# Reshaping a minibinder against a phage tail assembly protein

The starting design was a helical minibinder of 93 residues, modelled with its first and third helices lying against a phage tail assembly protein from Candidatus Hamiltonella defensa. All structures and effects on binding described here came from computation, not experiment.

Target sequence, possibly a single domain of the protein: MKSIALSKPIKVHNETISVLDIQEPTFDQVEKFGIPFSYSERGDMRLDTRSALAYLPELAGIPRSSAQQLALHDVFVASMTLVGFF

Starting design: DNEASEIERMEEVANALLKVIFLLVRDPDASEEEIADAIRRLEEVVEEATDDELEVVMEALEAQQERKDSPRFREFVEFMKGYLEELMRRRSQ

The predicted pose of the binder on its target:
């Protein structure tokens, strides 16, 4: 598990949170969402933002509507945190 | 600067960082020249980032340190953190 401090708080149900706790992905989650980065034919590594965003509600234990509130910088940190598990 | 420009910059930073990570951690055949070029490109990209964005990059680097597969990667992380701290220090003057 990795915790990140949010630059902008988000609402989860009736609470406001400023820390997001991101769990390691399970085998089933990797099967469902794939690898959150890809390679070009030249070997350039690229963040797969669509895959990373799909992971976040499940790994953070928050509703999709709450994840949609995340500031862009917080999405970037969360995505890089996720990639760090692989 | 507008939101679209900020998004584009952050994606460039992410991709440049991931390239260095791949070369140092995942690619046993990476040449020193490839690694140096990737690091220089990352330095160029972060020079365009705001101080808030540089703090995000440092946090992302810390997240990568738990993967202890490469002593070279650990040295890179320490080097890059020092580089970013000095860059932010110079900007505040």
């Amino acid at each position: 598990m990795k915790s990140i401090a949010l630059s902008k708080p988000i609402k989860v149900h009736n609470e406001t949170i400023s820390v997001l706790d991101i769990q390691e992905p399970t085998f089933d989650q990797v099967e469902k969402f794939g690898i959150p980065f890809s390679y070009s034919e030249r070997g350039d590594m690229r963040l797969d933002t669509r895959s990373a965003l799909a992971y976040l509600p499940e790994l953070a234990g928050i509703p999709r509507s709450s994840a949609q509130q995340l500031a862009l910088h917080d999405v970037f940190v969360a995505s890089m945190t996720l990639v760090g598990f692989f | 600067d507008n939101e679209a420009s900020e998004i584009e910059r952050m994606e460039e930073v992410a991709n440049a960082l991931l390239k260095v990570i791949f070369l140092l951690v995942r690619d046993p055949d990476a040449s020193e020249e490839e690694i140096a070029d990737a690091i220089r490109r990352l330095e160029e990209v972060v020079e365009e980032a705001t101080d808030d964005e540089l703090e995000v990059v440092m946090e992302a680097l810390e997240a990568q340190q738990e993967r202890k597969d490469s002593p070279r990667f650990r040295e890179f992380v320490e080097f890059m953190k020092g580089y970013l701290e000095e860059l932010m220090r110079r900007r505040s003057q």

Along binder helix 1, I7 and M10 rested on the target's L72 and F76, while L17 and L18 met a hydrophobic patch around target M80. The binder's N15, K19 and R26 hydrogen-bonded to the target backbone at L47, G43 and F86, respectively. On helix 3, V56 lay against target H73 and A60 against M80, and Q64 and R67 bonded to the target backbone at M80 and G84.

## The two contact helices

The first step combined N15I, V56L and A63D, and came out behind the starting design in the prediction. Isoleucine could not supply N15's side-chain hydrogen bond, leucine added bulk beside target H73, and aspartate put a charge where A63 had grazed target K2 and T81. The variant could not be placed reliably on the target, so its contacts were unknown. The starting design remained the current lead.

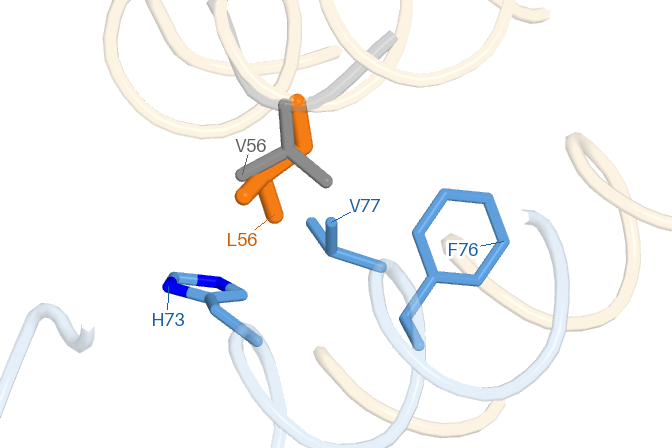
V56L beside target H73, F76 and V77, with the variant laid onto the earlier pose, the old side chain gray, the new one orange and the target blue. Dashes in these pictures mark polar contacts in a single prediction; some don't hold up in repeat predictions, and the text doesn't count them.

F22H, on helix 1, left predicted binding about the same. The phenylalanine had only brushed target Y39 and M45, whereas histidine lay against Y39 and hydrogen-bonded to it. A polar group gives up bonds to water when it joins an interface, which may explain why the new contact brought no clear gain. F22 stayed.

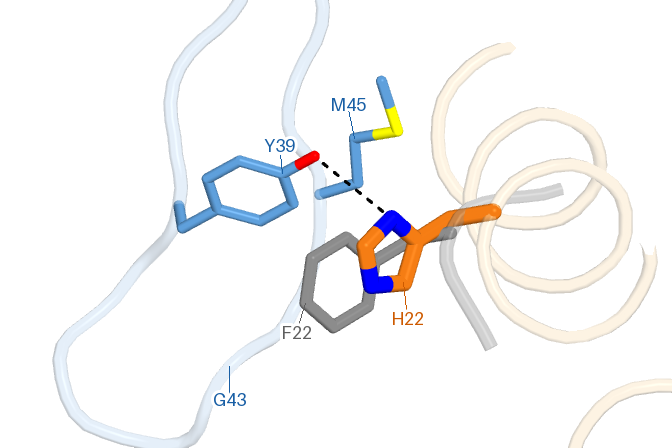
F22H with target Y39, G43 and M45.

M10Y, also on helix 1, was predicted to strengthen binding greatly. Methionine had contacted target F76, but tyrosine spread across L72, H73 and F76. Its broad, rigid ring probably covered this aromatic and aliphatic surface better than a slender, flexible chain could. Elsewhere, the binder's D52 and E59 gained hydrogen bonds to target H73, and F22 settled against target M45. As the only mutation, M10Y could take the credit, and the variant became the current lead.

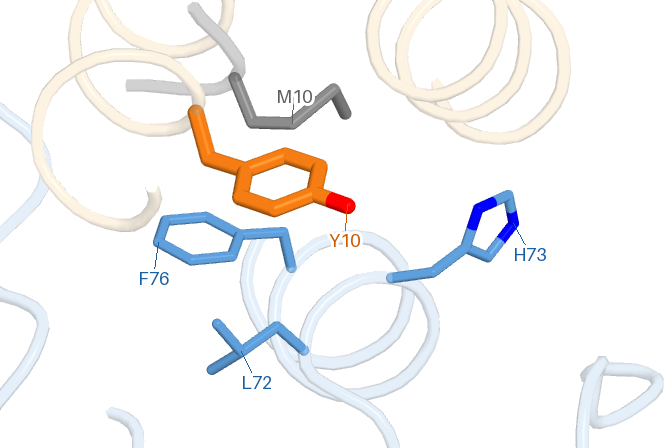
M10Y with target L72, H73 and F76.

## Around target M80 and G84

Together, V45I, Q64Y and R67M came out level with the current lead in the prediction. Binder position 45, on helix 2, made no lasting target contact with either side chain. Y64 kept the bond to the target's M80 backbone, added another to G84 and lay against both residues. M67 gave up arginine's bond to G84 and packed against target K2, G84 and F85. Meanwhile, binder N15 lost its contact with target M45, and A63 its backbone hydrogen bond with target K2. Gains and losses may have cancelled, and the set was not kept.

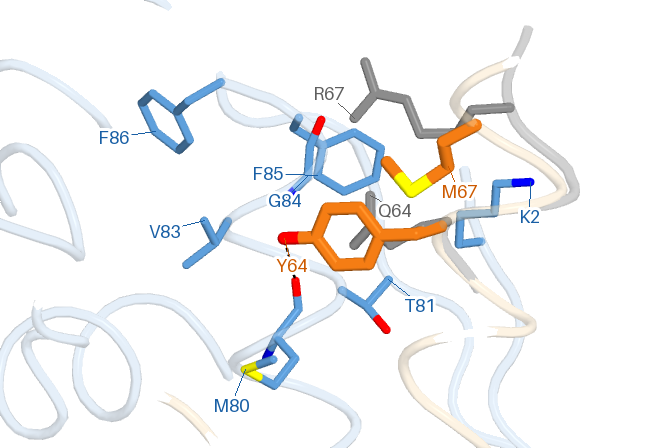
R67M and Q64Y among target residues including K2, M80, G84 and F85.

R67M appeared again with A14V and N15S, a combination predicted to stabilize the complex. A14 had scarcely reached target L47 and M80, while valine packed against both and against F76, plausibly filling a hydrophobic gap. S15 preserved the bond to the target's L47 backbone and the contact with R46, though not with M45. M67 traded its predecessor's hydrogen bond for packing across target T81, G84 and F85. Binder E11 also gained a salt bridge to target R46, while A63 lost its bond to K2. No mutation was isolated as the cause, and all three passed into the current lead.

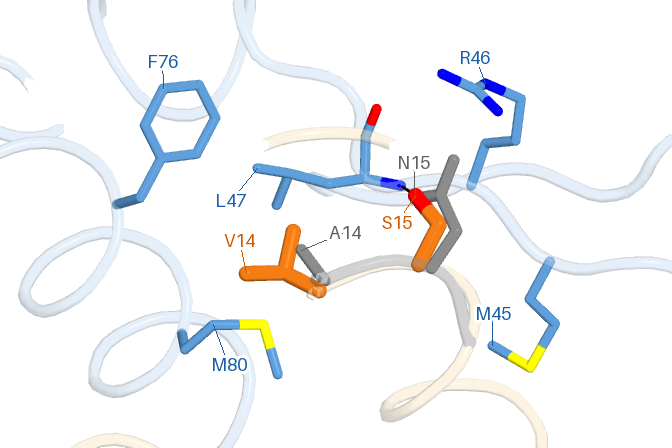
N15S and A14V with target M45, R46, L47, F76 and M80.

## The rim and beyond

K68F, in the loop after helix 3, made no appreciable difference to predicted binding. Lysine had touched target G84 and bonded to its backbone. Phenylalanine only skimmed it, while binder E59 picked up packing against target H73. The loop's hydrogen bond seemed to contribute little, and the mutation was set aside.

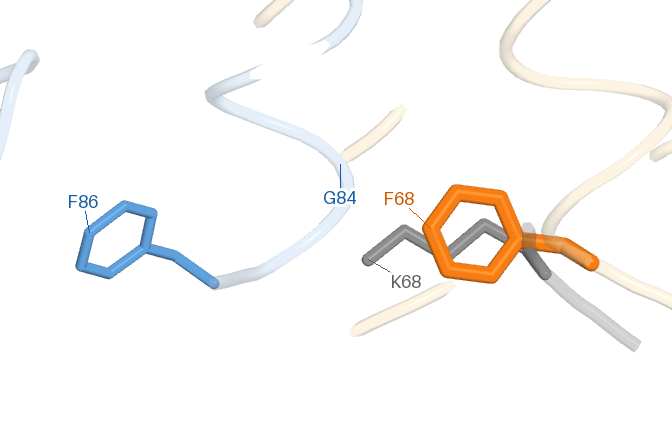
K68F near target G84 and F86.

With K19G on helix 1, the prediction was again essentially unchanged. Removing the side chain removed its bond to the target's G43 backbone, leaving only faint contact with G43 and M45. A bond made by a long, flexible lysine may have been worth little here. The current lead kept K19.

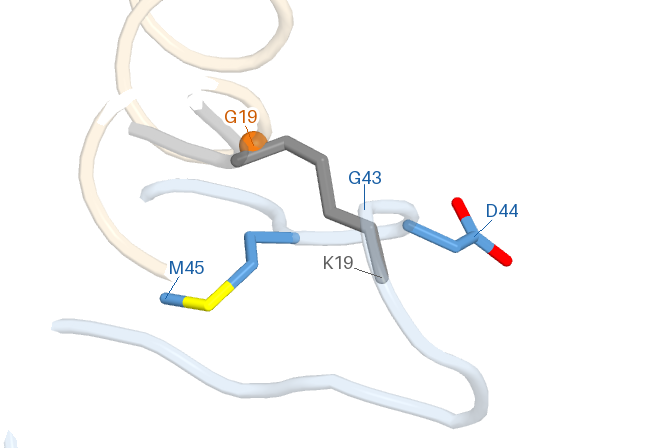
K19G next to target G43, D44 and M45.

R91N was predicted neither to strengthen nor to weaken binding noticeably. This helix 4 position had no sustained contact with the target before or after, which fitted the outcome. It was not adopted.

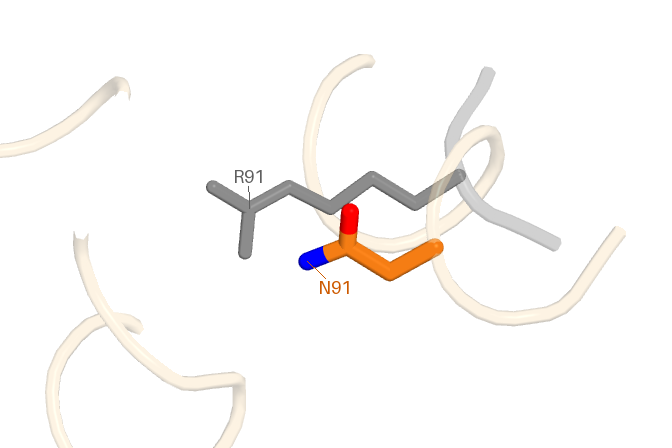
R91N, with no target residue close enough to be drawn.

## The target helix around H73 and F76

The step carrying Y10F, R26K and V56L was predicted to weaken binding sharply. It removed the hydroxyl from the ring covering target L72, H73 and F76, shortened the side chain bonded to the target's F86 backbone, and enlarged a valine that by now nestled against target H73, F76 and V77. No dependable binding pose emerged. V56L had also been present when the first step lost its pose, so crowding there was a reasonable but unproven suspicion. The current lead stood.

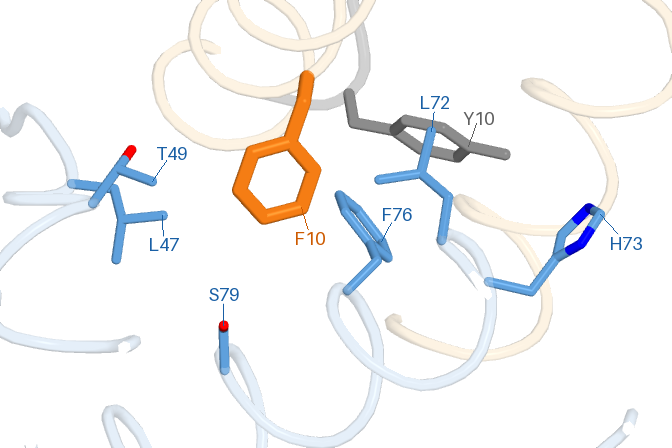
Y10F among target residues including L72, H73 and F76.

Y10H, V56A and E59L together came out far behind in the prediction and were dropped. All three original residues had contacted target H73. Histidine offered a smaller, more polar ring, alanine offered less surface than valine, and leucine could not reproduce E59's hydrogen bond. Thinning out this cluster may have been too much, though the variant's placement was too uncertain to show new contacts.

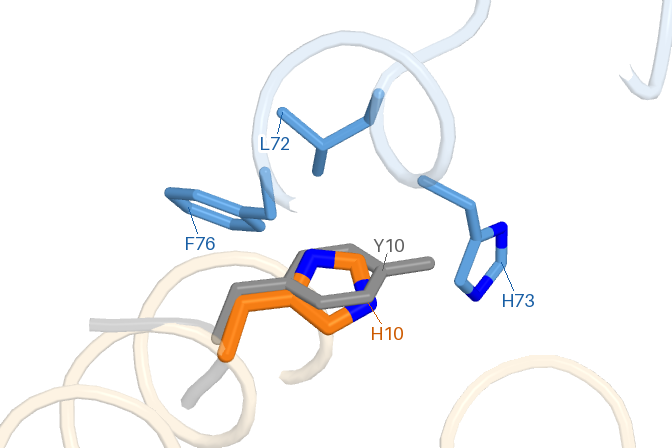
Y10H with target L72, H73 and F76.

The combination of V14I, I21V and D52R was predicted to destabilize the complex. I14 still touched target L47 and F76 but no longer M80, which V21 now contacted more fully than I21 had. R52 lost aspartate's hydrogen bond and packing with target H73. Binder Y10 also slipped off H73, and V56 off F76 and V77, while R26, Q64 and M67 gained contacts with target G84, M80 and K2, respectively. That pattern suggested a shift away from the H73 patch, and the variant was discarded.

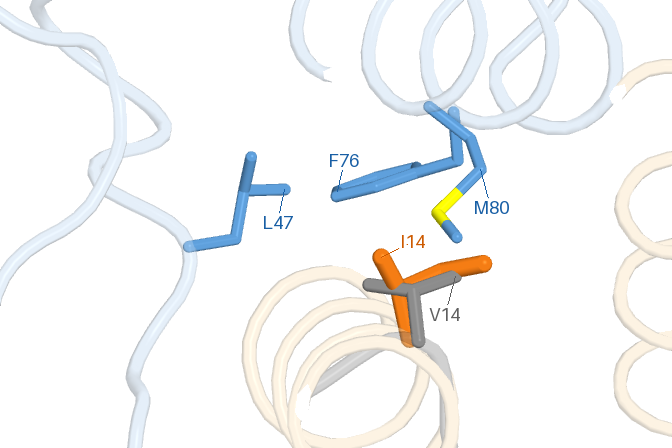
V14I with target L47, F76 and M80.

E6Q, E12Q and E59R finished about even with the current lead in the prediction. Q6 rested on target L72 as glutamate had, and Q12 lost only a marginal contact with target R46. R59 preserved the bond to target H73 and the packing on V77, adding a bond to the A5 backbone and a salt bridge to D74. Binder M67 gained contact with target K2 as E66 lost it, and V14 came off target F76. The charge reversal was tolerated in this company, but the extra polar contacts brought no net benefit, and nothing was carried forward.

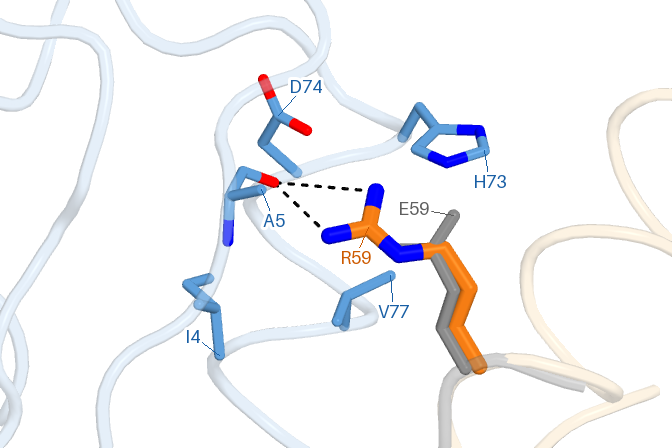
E59R with target I4, A5, H73, D74 and V77.

## Along helix 1 and across to helix 3

A large weakening of binding was predicted for I21L, R26Q and E55Q. Binder I21 and E55 had made only glancing contact with target M80 and H73, while R26 had bonded to the backbone of F86. Glutamine is shorter than arginine and uncharged, so it may have served that site poorly. Without a trustworthy pose, however, the contacts could not settle the cause. The set was rejected.

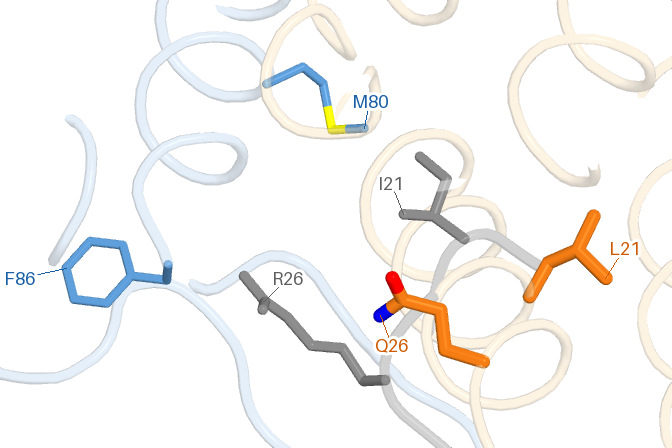
R26Q and I21L near target M80 and F86, with the variant laid onto the earlier pose.

E11D, R26P and E59Y were predicted to destabilize the complex severely. D11 kept the salt bridge to target R46 but lost glutamate's bond to T49 and its packing on F76. P26 no longer engaged target F86, and proline can also distort a helix. Y59 lay against target I4 and V77 but made no bond to H73, which binder D52 released too. At target K2, packing passed from binder E66 to M67. The loss of hydrogen bonds from both helices offered a likely explanation, and the current lead was retained.

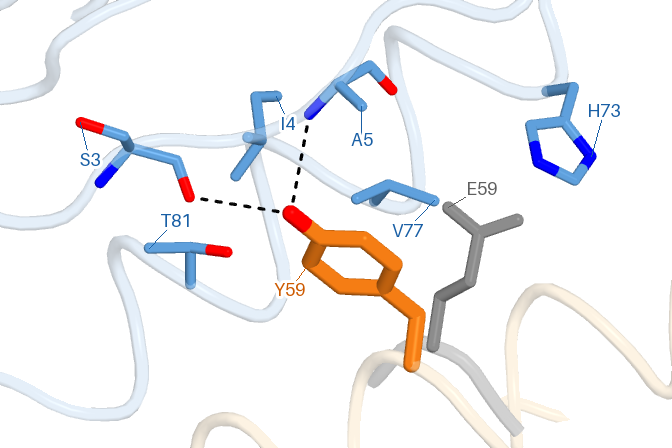
E59Y among target residues including I4, H73, V77 and T81.

The next step, I7F with Y10T and V56R, fell far behind in the prediction and was not kept. It put a bulkier residue where I7 had met target L72, replaced the broad Y10 ring with a small side chain, and introduced a long, charged one where V56 had met target H73, F76 and V77. Any of these could have spoiled the fit, and no reliable bound arrangement was found.

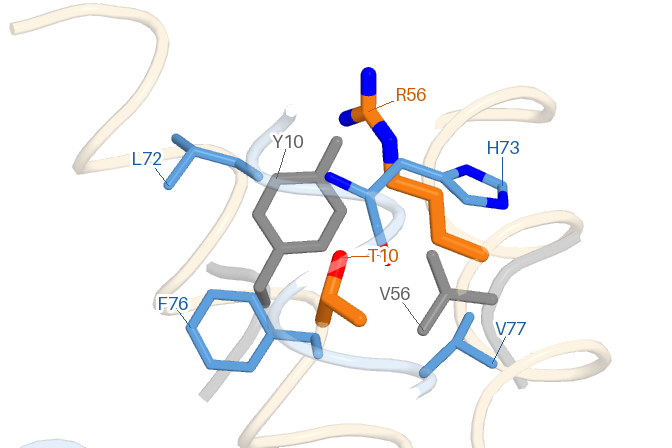
V56R and Y10T beside target L72, H73, F76 and V77, with the variant laid onto the earlier pose.

Y10H, this time with E12D and R26Y, was predicted to weaken binding. H10 held on to target L72 and F76 but not H73, and Y26 only grazed F86, where arginine had made a hydrogen bond. D12 turned a faint contact with target R46 into a salt bridge, apparently too little to compensate. The current lead did not change.

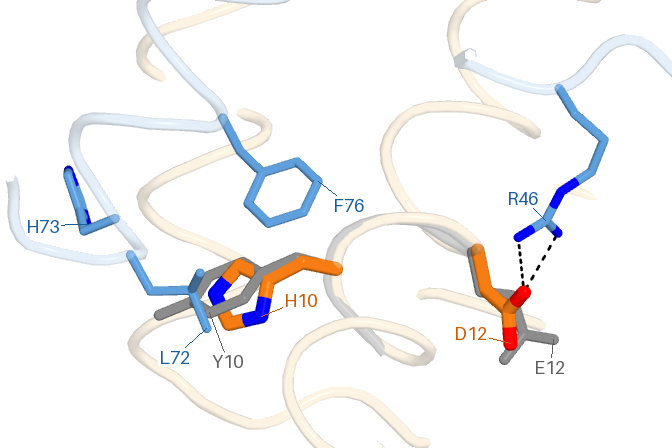
Y10H and E12D with target R46, L72, H73 and F76.

V14A, K19L and E59D came out behind in the prediction and were also dropped. Back at alanine, position 14 touched target M80 but lost L47 and F76. L19 swapped the bond to target G43 for packing on M45, and D59 kept glutamate's contacts with H73 and V77. Since removing the K19 side chain alone had been harmless, reopening the gap at position 14 seemed the likeliest cause.

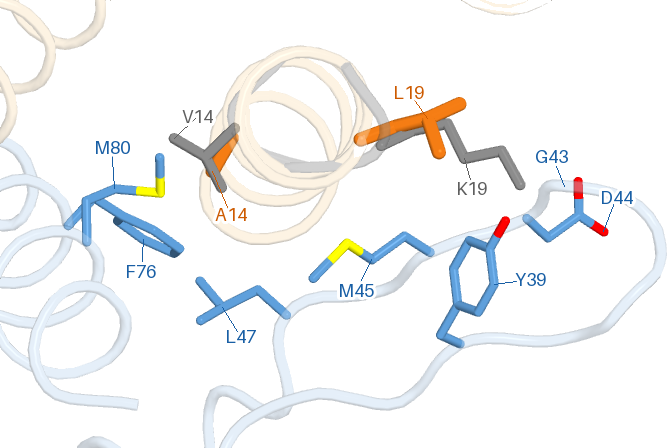
V14A and K19L among target residues including G43, M45, L47, F76 and M80.

## Helix 3 and its adjoining loop

A60V, A63I and Q64T were together predicted to strengthen binding. V60 stayed against target M80 with a larger side chain. Where A63 had hardly reached target K2 and T81, isoleucine packed against both and against I4, spanning a target strand and helix. Binder M67 also gained contact with K2. In exchange, T64 lost the bond to the M80 backbone, binder L17 left M80, and D52 let go of target H73. The added nonpolar packing plausibly outweighed these losses, although no mutation was tested alone. All three joined the current lead.

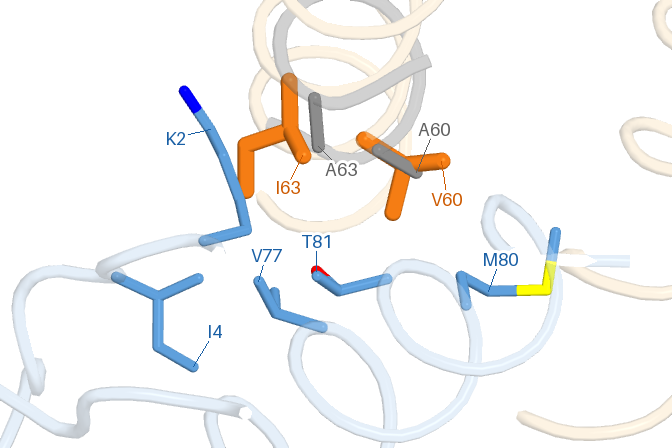
A63I and A60V with target K2, I4, V77, M80 and T81.

R26K, K68F and S70N left the predicted stability of the complex about where it was. K26 maintained the bond to the target's F86 backbone, F68 touched G84 without lysine's hydrogen bond, and loop position 70 remained out of steady contact. Binder L18 lost its packing on target M80. The set was not adopted, but its tolerance of R26K pointed toward Y10F or V56L as the trouble when those three had been combined.

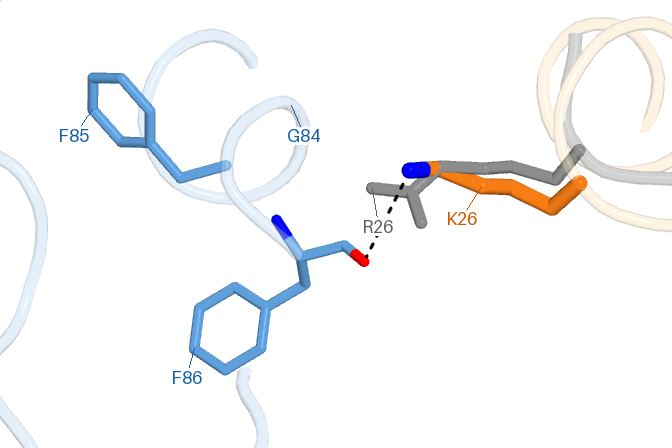
R26K with target G84, F85 and F86.

## The interface as a whole

The best design carried M10Y, A14V, N15S, A60V, A63I, Q64T and R67M. It came out far ahead of the starting design in the prediction, with a confidently modelled interface.

Final design: DNEASEIERYEEVVSALLKVIFLLVRDPDASEEEIADAIRRLEEVVEEATDDELEVVMEVLEITQEMKDSPRFREFVEFMKGYLEELMRRRSQ

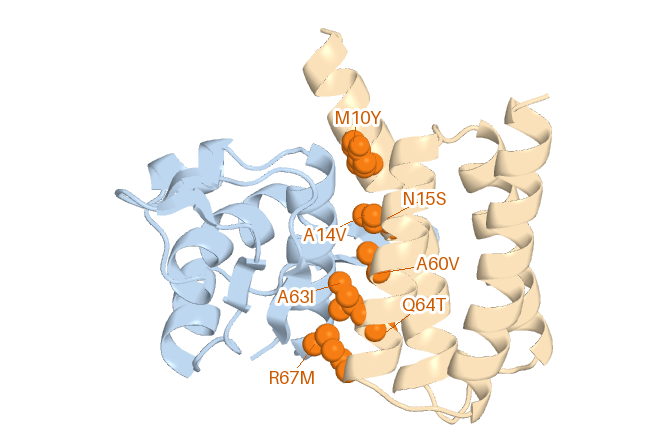
The whole final complex, with the target pale blue, the binder pale orange and the side chains that differ from the start as orange spheres.

On binder helix 1, the predictions most clearly favored tyrosine at position 10, covering target L72, H73 and F76. Evidence from combined mutations supported valine at 14, between target L47, F76 and M80, with L18 continuing the hydrophobic face. Around that core, the favored designs had glutamate at 11 for target R46 and T49, a small hydrogen-bonding residue at 15, and a long, positive side chain at 26 to reach the F86 backbone.

On helix 3, the predictions favored valine at 56, a side chain at 59 able to hydrogen-bond to target H73, and nonpolar residues at 60, 63 and 67 facing the target surface from M80 to F85 and the strand bearing K2 and I4.

They argued against replacing Y10 or V56, resizing V14, or putting an uncharged residue at 26. Every such variant fell behind, though always with other mutations present. Hydrogen bonds from binder positions 19 and 68 appeared dispensable, and extra ones from 22, 59 or 64 came with no net gain. Above all, the predictions favored well-fitted aromatic and aliphatic side chains along the target's H73, F76 and M80 face.